# Design review: a nanobody against an MmoB/DmpM family protein

The binder covers a mostly helical surface that runs into a loop. Greasy patches there sit among several acidic side chains and a lone arginine. The target is an MmoB/DmpM family protein from Acinetobacter, possibly one domain of it, and the binder is a nanobody. Every structure and every verdict on binding here is computed, not measured at the bench.

Target sequence: MSQDKHEQDFVGPILGVGEVAEAAEEAVYIDNPDREIRIVKNSGYVRIEARGMCKITVETMADILGREFRLGELERSMPGFAGFVRTGDDEIIFMSSSK

Starting nanobody, the first reference: QVQLVESGGGLVQAGGSLRLSCAASGITISLYAMAWYRQDPGKQRALVARISRVDLIYYDDSVKGRFTISRDNAKNTVHLQMNSLKPEDTAVYYCNAWSYRLKGNYWGQGTQVTVSS

Backbone model:
């Protein structure tokens, strides 16, 4: 019961392994400083999740990578995600609820 | 007035080693991604190695396992240790400092590396 609610409350991207996924693993802690983070690695993929809401920003990704970064690069590396997604100008947010 | 000053280049025989250094003034390199680029005559500069502000490192495939980038934030310097040098490593090497947040993009004047066979 409570374990199922906690599992369903985690949201975030599923990314293919590579430098974008590596940077996102770091970025998720920086962009979600007060949230519980869960990172699960499977064959060729990384699930990067935060409880309730997971935000990834262009600024943090670019800062970590040391180069220009655009959200399109994240999206091309993201075959799936958990939760509901909202894409802004310089950030992408995954939410446990669409509202 | 930002300055990046490279040193440590020179002539070396194939199989040898060089250590490039880049001394920065006018910026605090802990706030920047630091990189080494190379330039061949008549060509555009190409990325060799980059170390981000949080020490995430990238190497061009041609130098992996032979070159090591490092930074010393306390001394405001960045280094490129170049081992097992080959004639094709011959180029002018440039230090670069880049920051998305600070809108900074600075270059040194370059140091020549020549590897003789």
């Amino acid at each position: 019961m409570s374990q199922d609610k906690h599992e369903q409350d985690f949201v975030g991207p599923i990314l293919g392994v590579g430098e974008v996924a590596e940077a996102a693993e770091e970025a998720v802690y920086i962009d979600n400083p007060d949230r519980e983070i869960r990172i699960v690695k499977n064959s060729g993929y990384v699930r990067i999740e935060a409880r309730g809401m997971c935000k990834i920003t262009v600024e943090t990704m670019a800062d970590i990578l040391g180069r220009e970064f655009r959200l399109g690069e994240l999206e091309r590396s993201m075959p799936g995600f958990a939760g509901f997604v909202r894409t802004g100008d310089d950030e992408i947010i995954f939410m446990s609820s669409s509202k | 007035q930002v300055q990046l000053v490279e040193s440590g280049g020179g002539l070396v025989q194939a199989g040898g080693s060089l250590r490039l250094s880049c001394a920065a003034s006018g910026i605090t390199i802990s706030l920047y991604a630091m990189a080494w680029y190379r330039q061949d005559p008549g060509k555009q500069r190409a990325l060799v190695a980059r170390i981000s502000r949080v020490d995430l490192i990238y190497y061009d495939d041609s130098v992996k396992g032979r070159f090591t980038i490092s930074r010393d934030n306390a001394k405001n310097t960045v280094h490129l240790q170049m081992n097992s040098l080959k004639p094709e490593d011959t180029a002018v090497y440039y230090c670069n400092a880049w920051s998305y947040r600070l809108k900074g993009n600075y270059w040194g004047q370059g140091t020549q590396v020549t590897v003789s066979s």

Numbering is sequential along each chain. In the starting model, binder residues Arg50, Ser52, Arg53, Val54 and Leu56 (CDR2) lie along target residues Asp63 to Arg67. Ala33 (CDR1) rests on target Gly66. Trp98 and Tyr100 (CDR3) cover the stretch from Val58 to Glu68. Each variant below is compared with the reference of the moment, which changes only when a variant is adopted.

## 1. Asn105 to Asp

Adding Asn105 to Asp, late in CDR3, to the binder should make binding no different. Neither the neutral Asn nor the acidic Asp makes a steady contact with the target, so the new charge probably has little to act on. The reference stays as it is.

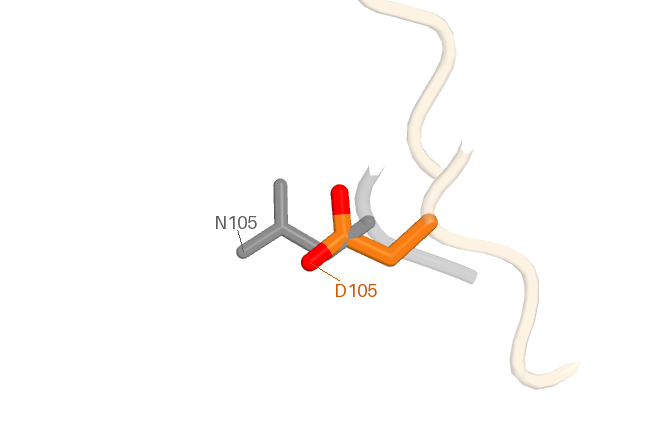
Asn105 to Asp, old side chain gray and new one orange, with no target residue (blue) close enough to be drawn. Dashes in these pictures mark polar contacts in a single prediction; the text counts only contacts that most of the models share.

## 2. Tyr100 to Arg

One would expect the Tyr100 to Arg variant, changed in CDR3, to bind the target more tightly than the reference. Tyr100 packs against target Val58, Glu59 and Ala62; Arg100 instead forms a salt bridge with target Glu68. A positive charge plausibly suits this acidic neighborhood better than an aromatic ring. Arg100 joins the reference.

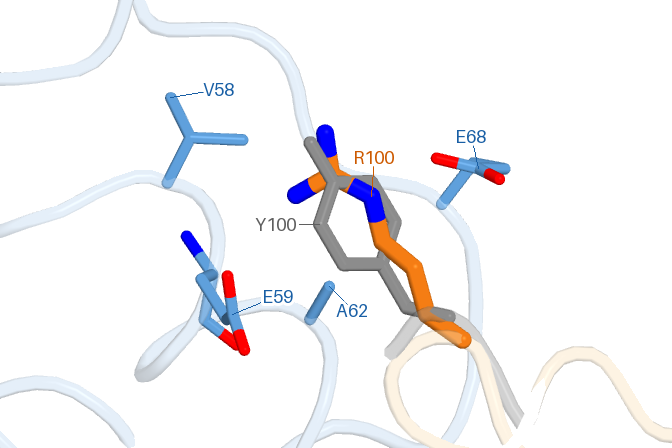
Tyr100 to Arg beside target Val58, Glu59, Ala62 and Glu68.

## 3. Ser52 to Thr

Ser52 to Thr in CDR2 against the reference, on predicted binding: advantage to the reference. Thr52 keeps the side-chain hydrogen bond to the backbone of target Ile64 and adds packing there. Around it, Arg50 and two CDR3 arginines gain hydrogen bonds to the target, but Arg53 loses its salt bridge with Asp63 and Leu56 its packing on Leu65. The extra methyl may cost more nearby than it gains. Ser52 stays.

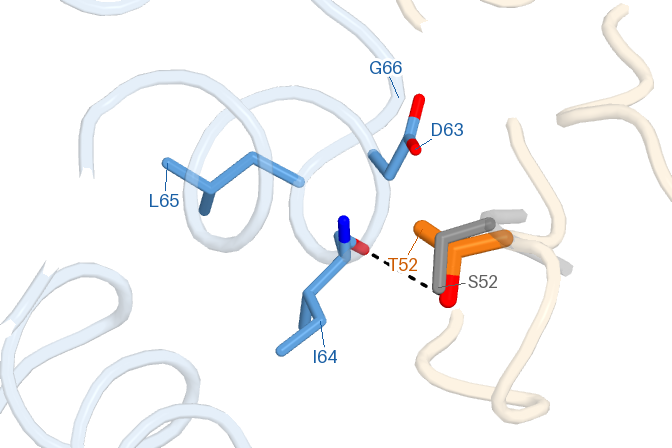
Ser52 to Thr near target Asp63, Ile64, Leu65 and Gly66.

## 4. Leu56 to Ile

Predicted binding strength for the Leu56 to Ile variant, at the far end of CDR2, seems lower than for the reference. Leu56 packs on target Glu22, Ala23 and Leu65; Ile56 keeps the first two and loses Leu65. In this pose, the differently branched side chain probably gives up useful greasy contact. Leu56 stays.

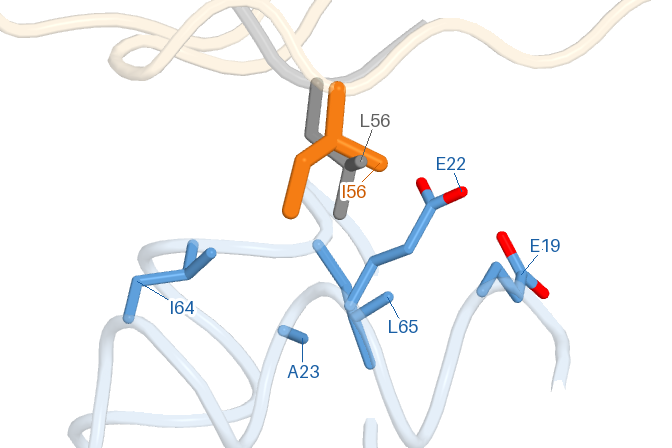
Leu56 to Ile with target Glu19, Glu22, Ala23, Ile64 and Leu65.

## 5. Arg50 to His, Leu56 to His and Trp98 to Asn

This triple variant, two substitutions in CDR2 and one in CDR3, is scored against the reference, and its predicted binding is judged far worse. Arg50 bridges to target Glu19 and hydrogen-bonds to the backbone of Leu65, Leu56 packs on Leu65, and Trp98 covers Ala62, Gly66, Arg67 and Glu68. The model finds no reliable placement for the variant. Losing a large aromatic and a greasy side chain together may well hurt, but the shares cannot be separated. The reference is unchanged.

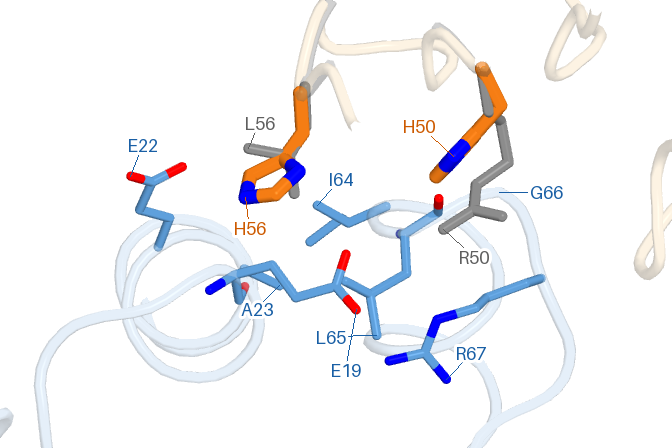
Arg50 to His and Leu56 to His, laid onto the earlier pose, near target Glu19, Glu22, Ala23, Ile64, Leu65, Gly66 and Arg67.

## 6. Arg50 to Asp

In silico, Arg50 to Asp in CDR2 should lower affinity for the target, and by a large margin. Arg50 sits close to target Arg67, a like charge, yet it also pairs with Glu19 and hydrogen-bonds to the backbone of Leu65. With Asp50 the pose cannot be trusted. An acid here would likely be repelled by Glu19, and this time one substitution alone is responsible. Arg50 stays.

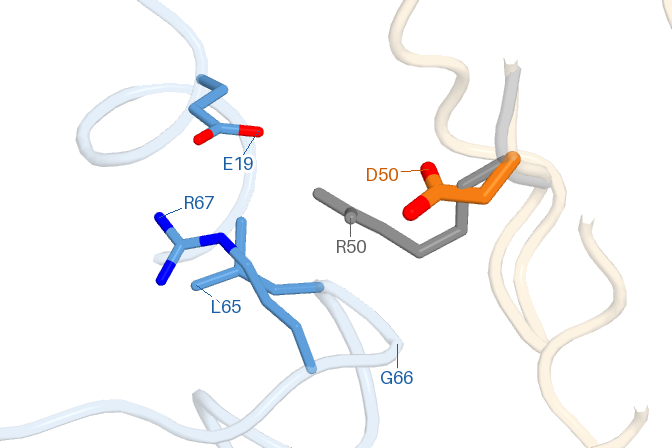
Arg50 to Asp, laid onto the earlier pose, near target Glu19, Leu65, Gly66 and Arg67.

## 7. Leu31 to Glu, Ala33 to Ser and Val54 to Tyr

Adding these three substitutions, two in CDR1 and one in CDR2, should make binding tighter. Residue 31 has no steady contact before or after. Ala33 packs on target Gly66, while Ser33 hydrogen-bonds to the backbone of Asp63. Val54 packs on Ile64, while Tyr54 reaches Ile30 and Asp63. The binder also shifts, and Arg50 leaves Arg67 for Ile64 and Leu65. The larger aromatic at 54 may help, but credit stays shared. All three are carried forward.

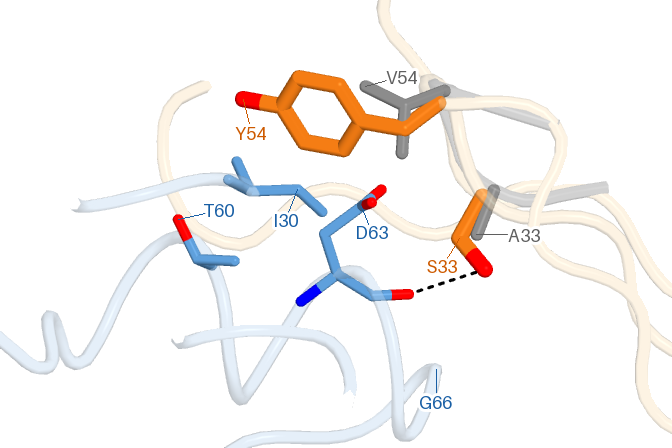
Val54 to Tyr and Ala33 to Ser, with the old binder laid onto the new pose, near target Ile30, Thr60, Asp63 and Gly66.

## 8. Arg50 to Phe, Trp98 to Tyr and Arg100 to His

One would expect this triple variant, spread over CDR2 and CDR3, to bind the target far more weakly than the reference. Arg50 now hydrogen-bonds to the backbone of target Ile64 and Leu65, Trp98 packs on Gly66, Arg67 and Glu68, and Arg100 bridges to both Glu68 and Asp90. No dependable pose survives. Two positive side chains are weakened or removed at once, a plausible but unisolated cause. The reference holds.

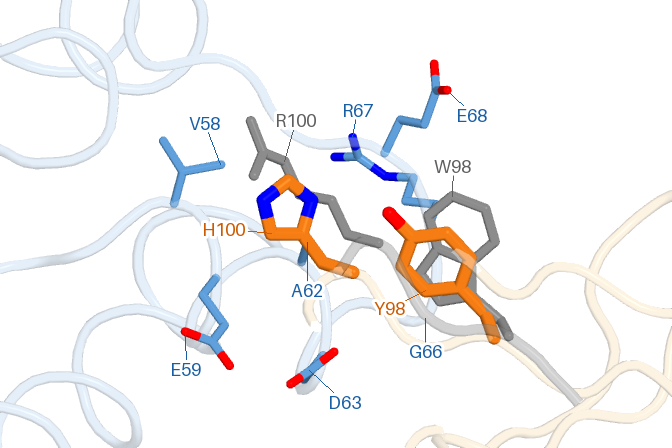
Arg100 to His and Trp98 to Tyr near target Val58, Glu59, Ala62, Asp63, Gly66, Arg67 and Glu68.

## 9. Tyr54 to Trp

Tyr54 to Trp in CDR2 against the reference, on predicted binding: advantage to the reference. Trp54 keeps the packing on target Ile30 and Asp63 and adds Thr60. The contacts therefore do not explain the loss; more aromatic surface is simply not predicted to be better here. Tyr54 stays.

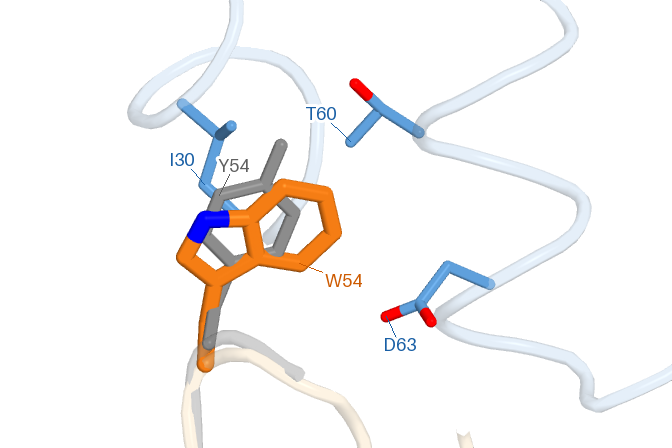
Tyr54 to Trp against target Ile30, Thr60 and Asp63.

## 10. Ser33 to Met

Predicted binding strength for the Ser33 to Met variant, in CDR1, seems far lower than for the reference. Ser33 hydrogen-bonds to the backbone of target Asp63; Met33 packs on Gly66 instead. Arg50 swings back toward Glu19 and Arg67, and Arg53 loses its salt bridge with Glu59. The long Met side chain is probably too bulky for this spot and disturbs its neighbors. Ser33 stays.

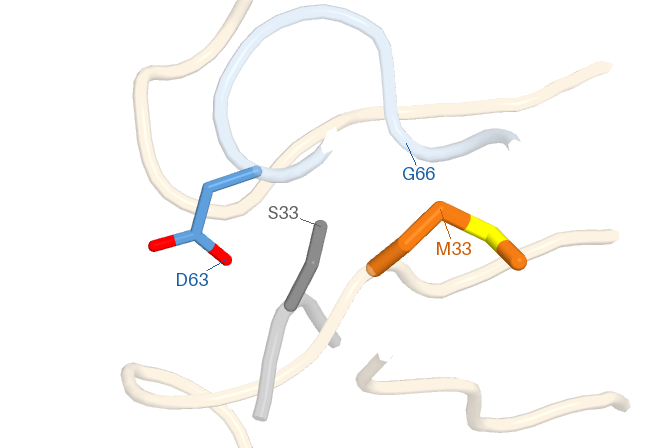
Ser33 to Met near target Asp63 and Gly66.

## 11. Tyr32 to Ala, Arg50 to Leu and Tyr54 to Lys

This variant, altered in CDR1 and CDR2, is scored against the reference, and its predicted binding is judged far worse. Tyr32 only grazes target Asp63, whereas Arg50 holds the backbone of Ile64 and Leu65, and Tyr54 packs on Ile30 and Asp63. The new placement is unreliable. Leu50 cannot replace Arg50's side-chain hydrogen bonds, a likely contributor, though not an isolated one. Nothing is adopted.

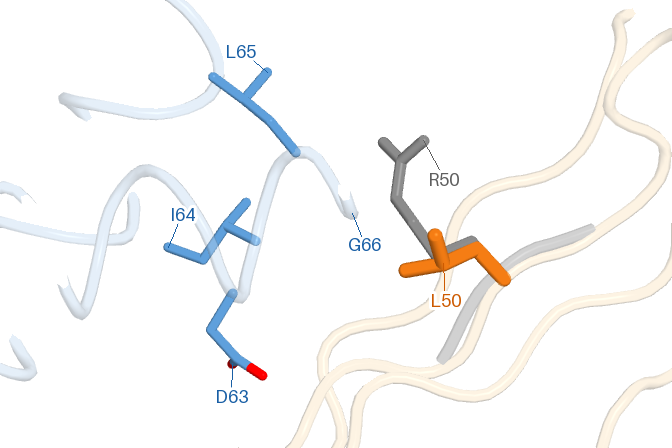
Arg50 to Leu, laid onto the earlier pose, near target Asp63, Ile64, Leu65 and Gly66.

## 12. Ser52 to Thr, Tyr54 to Trp and Leu56 to Pro

In silico, this all-CDR2 variant should lower affinity for the target by a large margin. Ser52 hydrogen-bonds to target Asp63, Tyr54 packs on Ile30 and Asp63, and Leu56 packs on Glu26 and Ile64. The variant's pose is not trustworthy. Thr52 and Trp54 each look weaker alone, Thr52 in an earlier pose; Pro56, which is smaller and more rigid, may add to the damage. The reference stands.

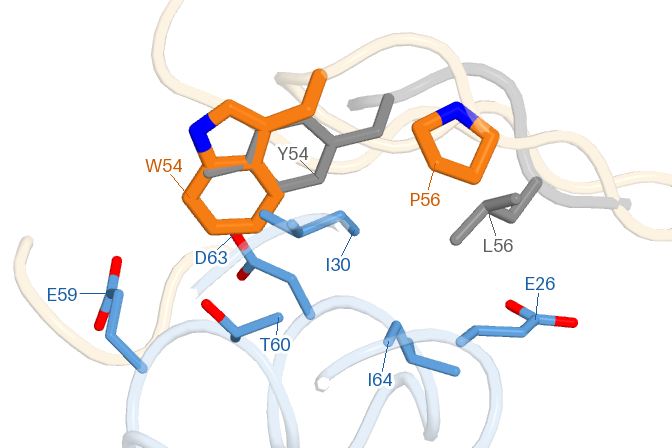
Tyr54 to Trp and Leu56 to Pro near target Glu26, Ile30, Glu59, Thr60, Asp63 and Ile64.

## 13. Arg100 to Lys

Adding Arg100 to Lys in CDR3 should make binding much weaker. Lys100 keeps the salt bridge with target Glu68 and the packing on Val58 and Ala62, but loses the salt bridge with Asp90. Arg53 also lets go of Glu59 and Asp63. Positive charge alone seems insufficient; the larger arginine head group probably serves two acids better. Arg100 stays.

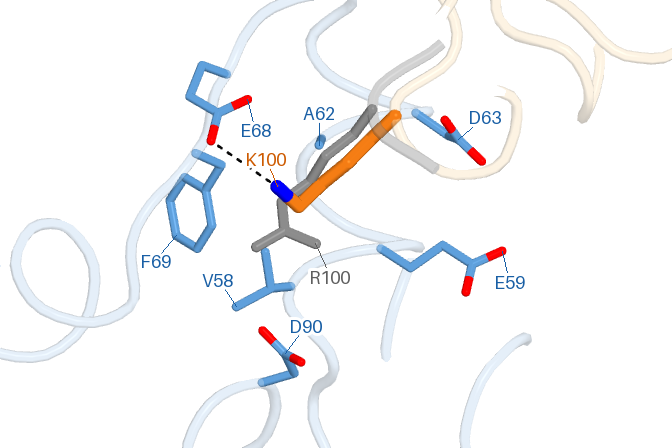
Arg100 to Lys near target Val58, Glu59, Ala62, Asp63, Glu68, Phe69 and Asp90.

## 14. Arg53 to Ser

One would expect the Arg53 to Ser variant, in CDR2, to bind the target more tightly than the reference. Arg53 bridges to target Glu59 and hydrogen-bonds to Asp63 through its own backbone. Ser53 gives up the bridge, keeps the backbone bond and adds another hydrogen bond to Asp63. A small polar side chain may fit better here, though the contacts alone hardly settle it. Ser53 joins the reference.

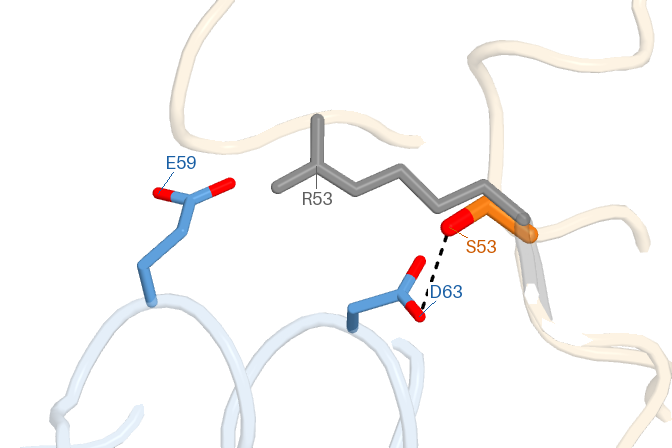
Arg53 to Ser beside target Glu59 and Asp63.

## 15. Tyr32 to Pro, Arg50 to Leu and Arg101 to Glu

This variant, with one substitution in each CDR, against the reference, on predicted binding: large advantage to the reference. Tyr32 barely meets target Asp63, Arg50 hydrogen-bonds to the backbone of Ile64 and Leu65, and Arg101 uses its backbone to hydrogen-bond to Glu59. No firm pose remains. Glu101 would place an acid near an acid, and Leu50 again lacks arginine's polar reach; either could contribute. The reference stays.

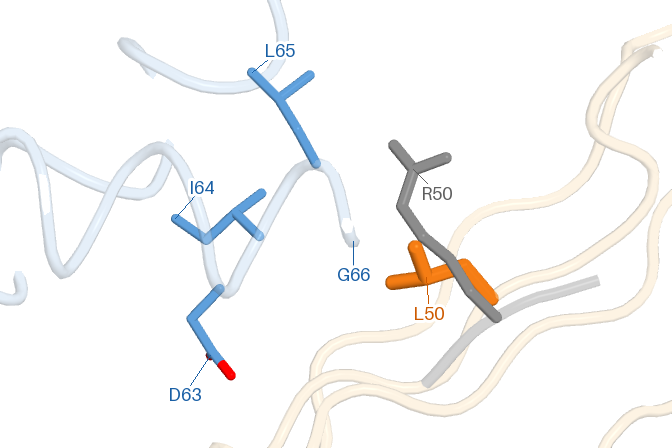
Arg50 to Leu near target Asp63, Ile64, Leu65 and Gly66.

## 16. Ser33 to Pro, Ser53 to Thr and Leu56 to Ile

Predicted binding strength for this variant, changed in CDR1 and CDR2, seems higher than for the reference. Pro33 trades a hydrogen bond for packing on target Asp63 and Gly66. Thr53 keeps both hydrogen bonds to Asp63 and adds packing. Ile56 holds the same Glu26 and Ile64 contacts as Leu56. Arg50 and Arg100 each lose some contact, so the gain may come from better-packed small side chains, with no single one credited. All three are carried forward.

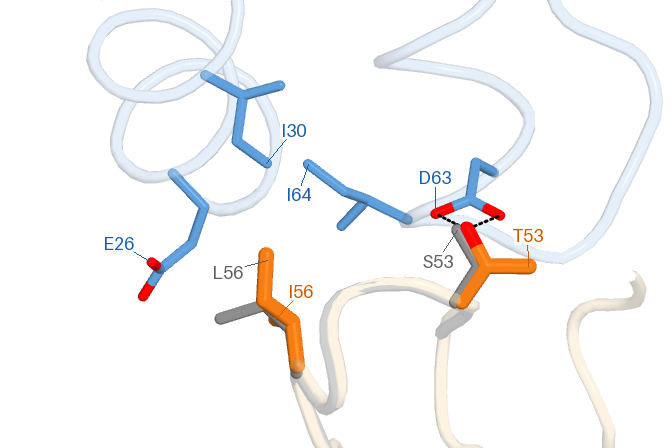
Leu56 to Ile and Ser53 to Thr near target Glu26, Ile30, Asp63 and Ile64.

## 17. Tyr54 to Val, Arg100 to Tyr and Lys103 to Arg

This variant, altered in CDR2 and CDR3, is scored against the reference, and its predicted binding is judged far worse. Val54 only skims target Ile30 and Asp63, where Tyr54 packs. Tyr100 packs on Val58, Glu59 and Ala62 but loses Arg100's salt bridge with Asp90. Residue 103 stays peripheral. Lost aromatic surface and lost charge are both plausible causes, not separated here. The reference is kept.

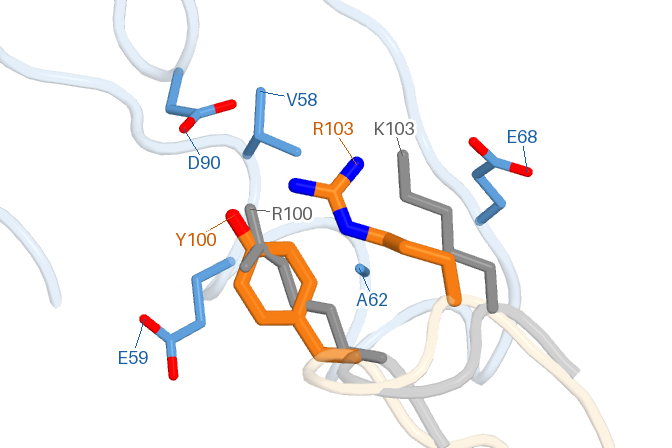
Arg100 to Tyr and Lys103 to Arg near target Val58, Glu59, Ala62, Glu68 and Asp90.

## 18. Ser52 to Asn

In silico, Ser52 to Asn in CDR2 should lower affinity for the target by a large margin. Ser52 packs on target Asp63; Asn52 also hydrogen-bonds to it and touches Ile64. Yet Thr53 loses its backbone hydrogen bond to Asp63. The bulkier side chain may crowd its neighbor, though the contacts only partly account for so large a drop. Ser52 stays.

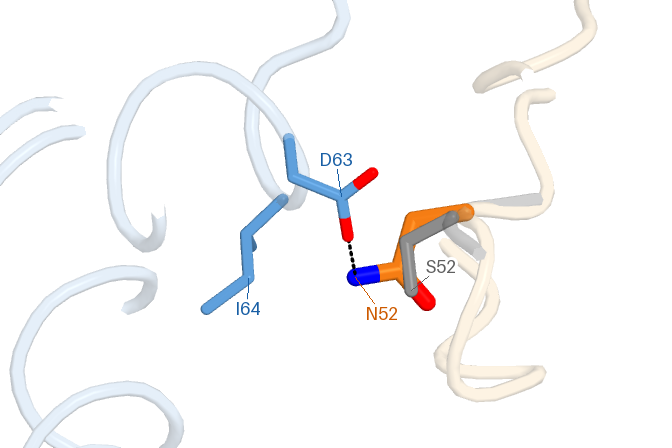
Ser52 to Asn near target Asp63 and Ile64.

## The design that stands, and what this target wants

The best design overall is the variant from section 16. It differs from the start by Glu31, Pro33, Thr53, Tyr54, Ile56 and Arg100, and its predicted binding is far stronger than the starting nanobody's.

Final nanobody: QVQLVESGGGLVQAGGSLRLSCAASGITISEYPMAWYRQDPGKQRALVARISTYDIIYYDDSVKGRFTISRDNAKNTVHLQMNSLKPEDTAVYYCNAWSRRLKGNYWGQGTQVTVSS

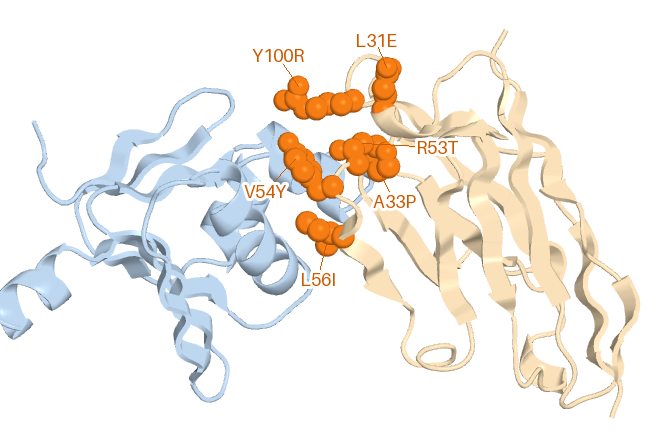
The whole final complex, target pale blue and binder pale orange, with the side chains that differ from the start as orange spheres.

The predictions favor a CDR2 that keeps Arg50, whose side chain hydrogen-bonds to the backbone around target Ile64. Asp fails there alone, and His, Phe and Leu fail in company. Position 52 wants to stay a small serine: Thr and Asn both look weaker, even with added contacts. Position 53 favors a small hydroxyl side chain facing Asp63 over arginine. Position 54 favors tyrosine on Ile30 and Asp63; Trp is weaker alone, while Val and Lys appear only in failed combinations.

Position 56 needs a greasy side chain, but the choice between Leu and Ile seems to depend on pose and partners. Position 33 should stay compact: Pro and Ser both sit in improved variants, and Met fares badly. In CDR3, Arg100 is favored for its reach to acidic Glu68 or Asp90, and Lys is no substitute. Trp98 packs steadily on Gly66, Arg67 and Glu68 and is best left alone, though it is never tested by itself.

Above all, avoid acids at position 50, bulk at 33 and 52, and the assumption that more contacts mean tighter predicted binding.